Interviewer: The target is holo-[acyl-carrier-protein] synthase: MTVKGIGNDLVEIQRIARSLERYGERFAKRILSPNEFDSFLESNRPDNFLAKRFAVKEAVSKALGTGVSQGITWHDIELAHSVSGQPVAVLHQKAKLKMEEMGAETIHISLSDESGLVSAFAVLS

The starting minibinder is: MSESDEEAIREFRKLIEAVIRGVQSGDIEKAKKFAKPAVKFLESAISNHSGPIARLFEAAKEFIEFLLELLEEQEEEQ

A model of the two together, with the target as the first chain:
Amino acid sequence: MTVKGIGNDLVEIQRIARSLERYGERFAKRILSPNEFDSFLESNRPDNFLAKRFAVKEAVSKALGTGVSQGITWHDIELAHSVSGQPVAVLHQKAKLKMEEMGAETIHISLSDESGLVSAFAVLS
Amino acid sequence: MSESDEEAIREFRKLIEAVIRGVQSGDIEKAKKFAKPAVKFLESAISNHSGPIARLFEAAKEFIEFLLELLEEQEEEQ
Repeated sequence: MTVKGIGNDLVEIQRIARSLERYGERFAKRILSPNEFDSFLESNRPDNFLAKRFAVKEAVSKALGTGVSQGITWHDIELAHSVSGQPVAVLHQKAKLKMEEMGAETIHISLSDESGLVSAFAVLS
Repeated sequence: MSESDEEAIREFRKLIEAVIRGVQSGDIEKAKKFAKPAVKFLESAISNHSGPIARLFEAAKEFIEFLLELLEEQEEEQ
């Protein structure tokens, strides 16, 4: 097993909250896929929901070596959960193609939400 | 968040950036050289902090330890 890429992001939930207050749903729609946005609208903790997805999308894009750029969009990287509730990254379109191009078969993520901070790590291997 | 917590977070960010750069270089020895001090820092940070911030450092430590396992497997395959 070979490490192909690694990324991390640390997000202040309050910064996300301020952006939501300033820009409203447009900010969330820029970050969240349509399916994620539907779930966001039903969330009891929208700031936390968005901060987690923002952090995962950033960490994964860094692990791809691109950031959210080079044709890779915020919507191409989704945060899902396994049956057991473990966080799982799902890649689409150019993000998925980039992962395949790098020869990566697996994406591992770690996500924690403590002290008003969200920390995400991603490893492509 | 206390000033001590903020200092620990800043040091954490610096150490993680070094680990990431080490991995991106493709040099397994360099990646391990940065990852091991990061684990030691996190062990100390967990010991010197409490509550939510300590749990964040615990999660980071587990991730870096997982990374070290992957790097050791990669080294054995070379």

Designer: All structures and effects here are a model's predictions, plausible but unmeasured.

Interviewer: Does F66Y+L70K+L71K bind more tightly or more loosely than the start?

Designer: More loosely, the model predicts. In binder helix 3, F66 rests on target H108, L70 covers target M1 and V3, and L71 grazes that valine. The variant finds no reliable placement, perhaps because lysines suit this greasy patch poorly.

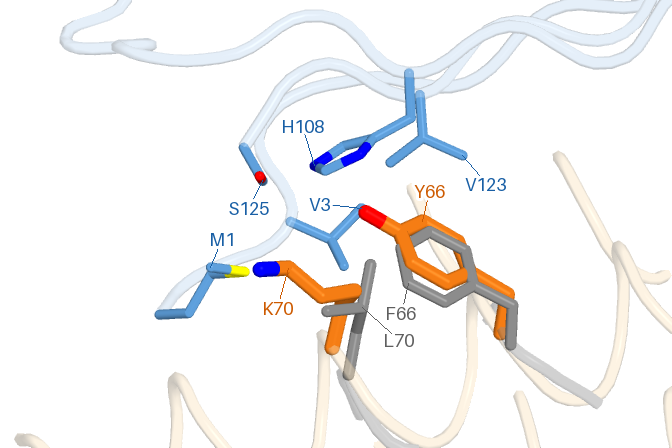
L70K and F66Y overlaid on the earlier pose near target M1, V3 and H108, with old side chains gray, new ones orange and target residues blue. Here and below, any dashes link polar atoms that lie close in one sampled model; some don't hold up in repeat predictions, and the text doesn't count them.

Interviewer: Is L56K+F63H+E73K likely to hurt the interaction?

Designer: Yes, predicted binding weakens, and the pose becomes uncertain. Along helix 3, L56 originally meets target E114, L117 and S119, F63 meets target I6 and F121 through V123, and E73 brushes target M1. Making the leucine and phenylalanine polar may sacrifice hydrophobic packing.

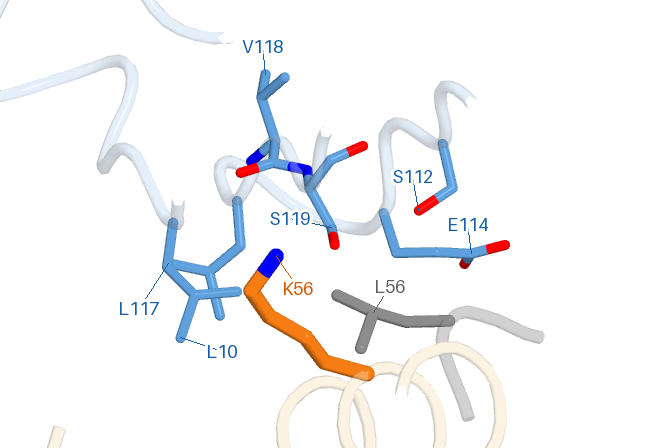
L56K beside target E114, L117 and S119.

Interviewer: How does R13Q+I20T fare?

Designer: Better in the model, so it becomes the running best. In helix 1, Q13 only skims target L10, where arginine packed. T20 keeps target I6 but leaves G7 and N8. Binder V19, V23 and L71 gain packing on target I6, G5 and V3 respectively, while binder I16 loses target F121 and binder F63 loses target I6. Smaller side chains may let the helices settle differently.

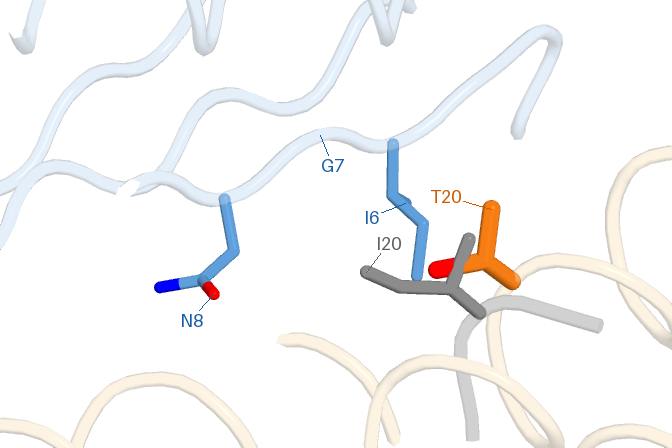
I20T beside target I6, G7 and N8.

Interviewer: Would A59T+F66M make binding worse or better?

Designer: Worse, by prediction. In helix 3, A59 grazes target S112, and threonine adds only a faint touch on target S110. M66 gives up phenylalanine's packing against target H108 and scarcely reaches V123, suggesting that a ring fits better.

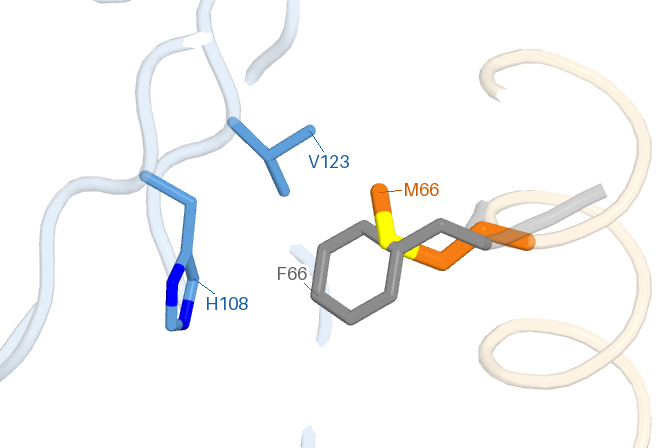
F66M near target H108 and V123.

Interviewer: Would I regret ordering F12L+P52V?

Designer: Probably; predicted binding gets far worse, with no dependable pose. Helix 1's F12 normally lies against target F121, and helix 3's P52 against target E114 and S115. Losing proline's rigidity could matter, but the substitutions aren't separated.

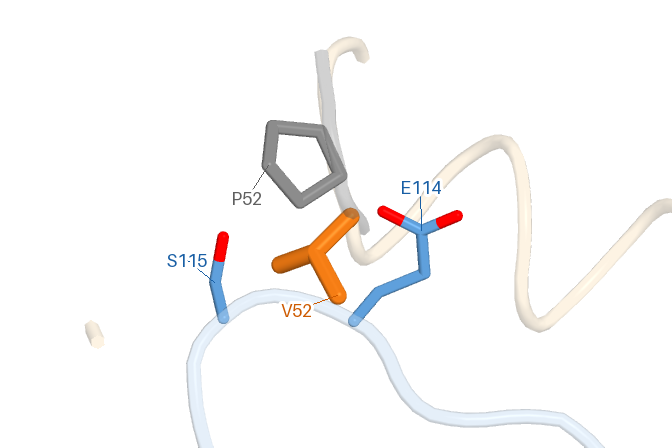
P52V beside target E114 and S115.

Interviewer: Does L56Q+F66M bind more tightly or more loosely than the running best?

Designer: More loosely in the prediction. Binder Q56 leaves target E114 and hydrogen-bonds to target S119 and the L117 backbone, while binder M66 again loses target H108. The new bonds may not repay the lost packing and the cost of shedding water.

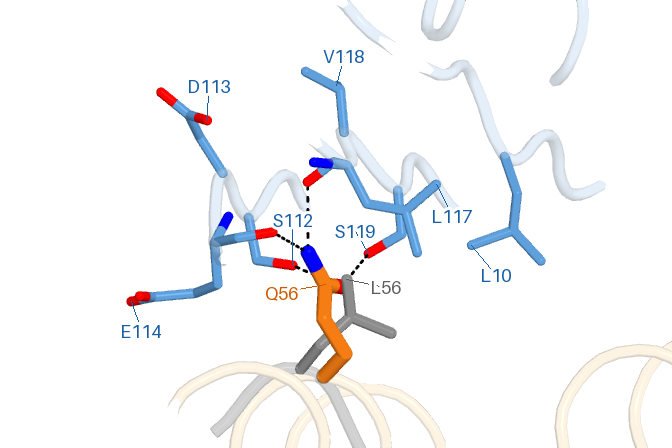
L56Q among target E114, L117 and S119.

Interviewer: Is L56E+F63L likely to hurt?

Designer: Yes, it is expected to. The pose shifts, with binder L63 reaching target H108 through S110 while binder F12, V19 and V23 lose packing. Binder E56 leaves target L117 for S112 and the D113 backbone. Both it and binder D5 sit near target E114, where like charges probably repel.

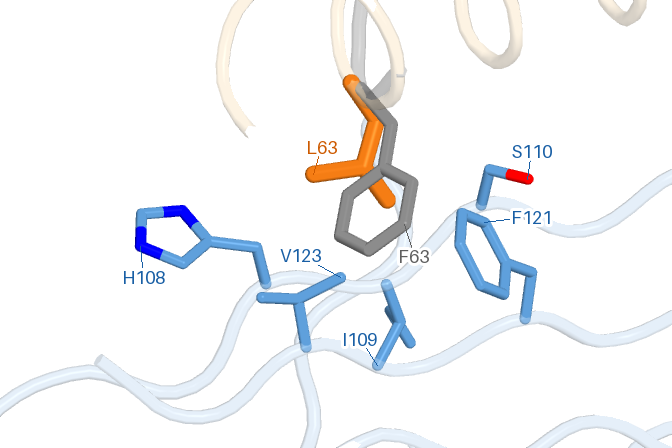
F63L near target H108, S110, F121 and V123, with the old binder overlaid on the new pose.

Interviewer: How does Q13E+L56R+L71Y fare?

Designer: Far worse in the model, which cannot place it confidently. Binder Q13 only brushes target L10, but binder L56 packs against target E114 and L117, and binder L71 against target V3. Arginine could pair with that glutamate, yet losing the leucines' fit may matter more.

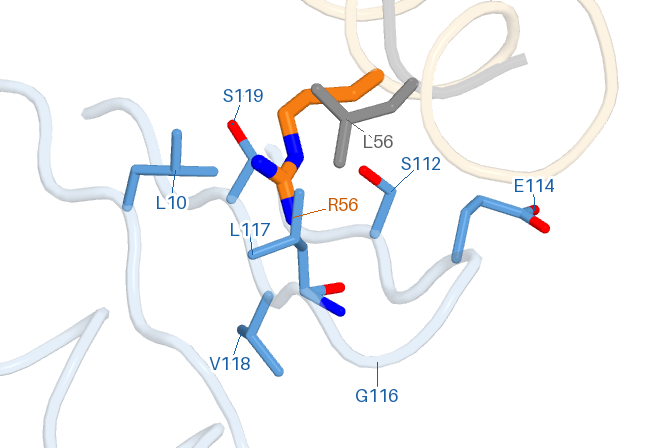
L56R overlaid on the earlier pose near target E114 and L117.

Interviewer: Would A59K+E69R make binding worse or better?

Designer: Better, the model says, and both helix 3 substitutions carry forward. K59 packs against target S112, which alanine hardly reaches, while position 69 has no stable contact either way. Longer reach or added positive charge might help.

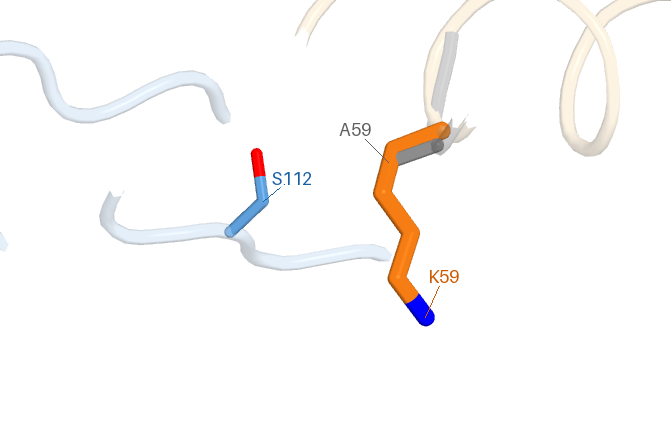
A59K beside target S112.

Interviewer: Would I regret ordering T20I+V23A?

Designer: Probably; computed binding worsens. In helix 1, I20 regains target G7, but A23 keeps only target I6, giving up valine's contacts with target V3 and G5. Binder V19 also leaves target I6. A new hydrogen bond from binder Q24 to target K62's backbone apparently cannot compensate.

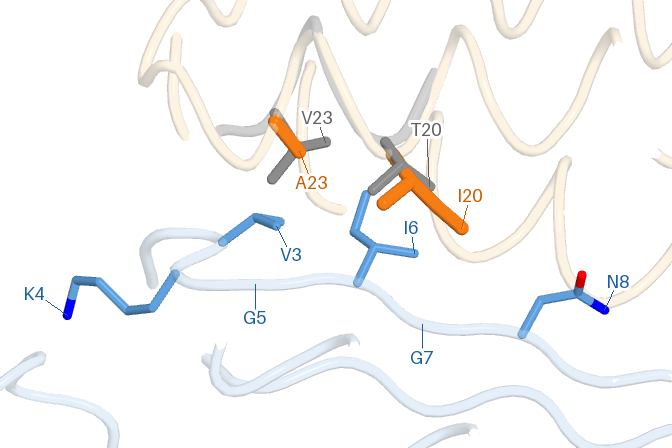
V23A and T20I along target V3 through N8.

Interviewer: Is K59P+Q74V tighter or looser?

Designer: Far looser, by prediction. Binder P59 still meets target S112, but proline inside helix 3 probably distorts it, and binder L56 loses target L117. Binder V74 keeps target T2 but cannot make glutamine's hydrogen bond to target V3's backbone.

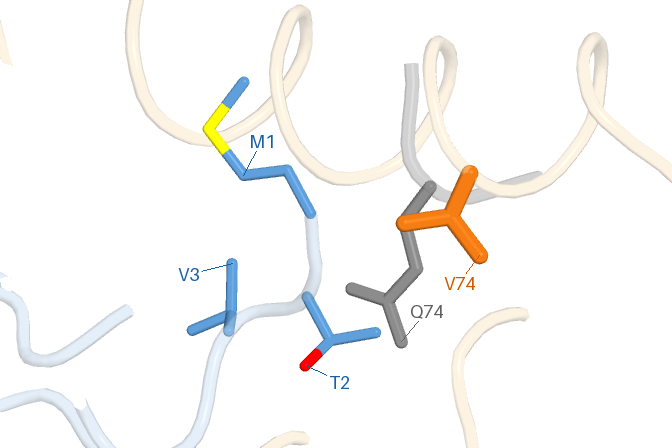
Q74V beside target M1, T2 and V3.

Interviewer: Is I9L+T20I+L67A likely to hurt?

Designer: Yes, modelled binding weakens. In helix 1, L9 packs against target L117 and I20 adds target G7. In helix 3, however, L67 covers target V3 and I6, whereas alanine merely grazes the valine. That gap may outweigh the gains.

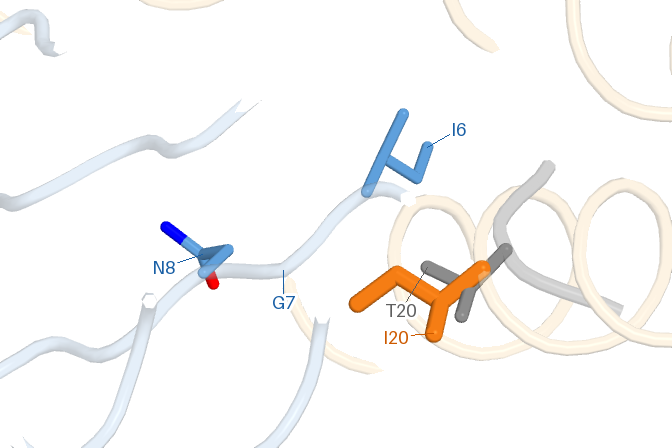
T20I beside target I6, G7 and N8.

Interviewer: How does I64M fare?

Designer: Better in the prediction, so it joins the running best. Neither side chain at this helix 3 position steadily touches the target, so the contacts don't explain the gain.

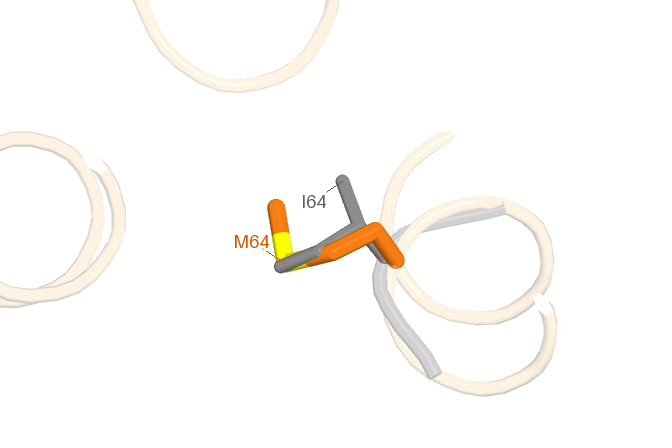
I64M, with no target residue close enough to draw.

Interviewer: Would E6R+F12M+G22A make binding worse or better?

Designer: Better, as computed, and all three helix 1 substitutions stay. None of the new residues holds a target contact. Position 12 gives up target F121, while binder F66 gains target V123. Alanine may steady the helix better than glycine, but no substitution can be credited alone.

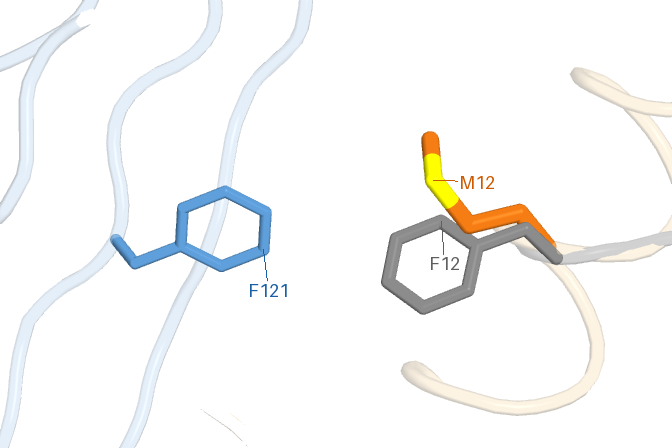
F12M near target F121.

Interviewer: Would I regret ordering A18K?

Designer: Not really; predicted binding is about unchanged, and the running best keeps alanine. Neither residue at this helix 1 position engages the target, which probably explains the tolerance.

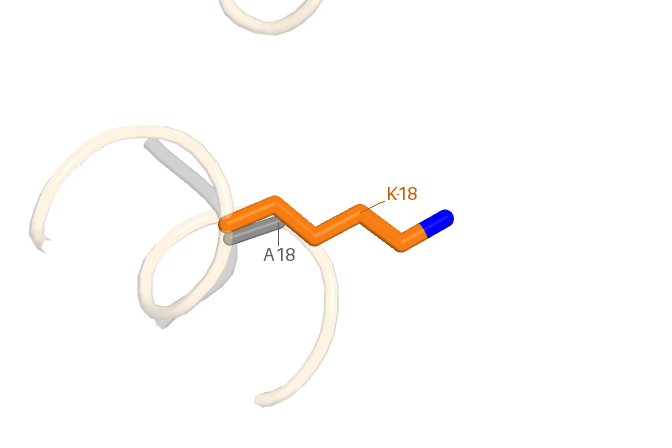
A18K, with no target residue close enough to draw.

Interviewer: Is I9L alone tighter or looser?

Designer: Neither; it is predicted to bind about as well, so isoleucine stays. Binder I9 skims target L10 and L117, while leucine packs against the former. Binder L56 gains target S119, but binder V23 and L70 lose target I6 and M1 respectively, possibly an even trade.

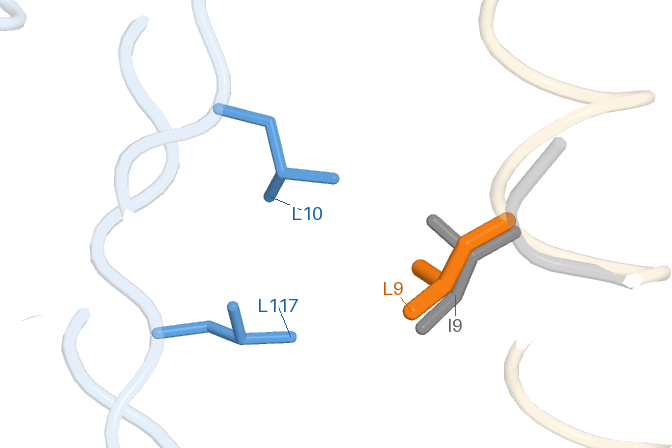
I9L near target L10 and L117.

Interviewer: Is F63L+L70R likely to hurt?

Designer: Yes, the predicted loss is large. Binder L63 retains target F121 and V123 but loses A122. Binder R70 keeps target V3 and trades target M1 for a hydrogen bond to S125. The binder's own M1 also leaves target L117. Reduced hydrophobic coverage is a plausible cause.

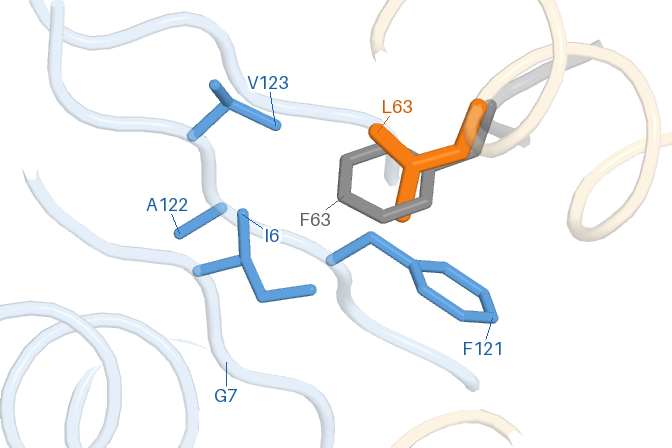
F63L beside target F121, A122 and V123.

Interviewer: Which design is best overall?

Designer: The one carrying E6R+F12M+R13Q+I20T+G22A+A59K+I64M+E69R, predicted to bind far better than the start, with a confidently modelled interface: MSESDREAIREMQKLIEAVTRAVQSGDIEKAKKFAKPAVKFLESAISNHSGPIARLFEKAKEFMEFLLRLLEEQEEEQ

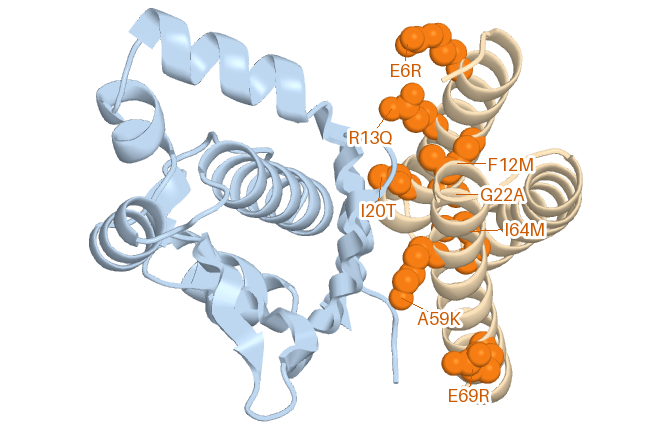
The final complex, with the target pale blue, the binder pale orange and side chains that differ from the start as orange spheres.

Interviewer: What does this target want from a binder?

Designer: The predictions favor hydrophobic coverage of its strands. On binder helix 3, that means leucine at 56 against target L117, alanine at 60 against target F121, and phenylalanines at 63 and 66 over target F121 through V123 and H108. Binder leucines 67, 70 and 71 surround target V3. On helix 1, I16 meets target N8 and F121, while V19, a compact T20 and V23 gather around target I6.

Polar contacts flank that core. Binder P52 rests against target E114 and S115, binder R55 forms a salt bridge with that glutamate, and binder K59 reaches target S112. Binder Q74 and E77 hydrogen-bond to the backbone of target V3 and M1 respectively.

Since most substitutions come in groups, individual preferences are inferences. Still, the predictions favor avoiding polar or charged replacements at binder 56 and 70, smaller side chains at 23, 63 and 67, methionine at 66, and proline in the middle of helix 3.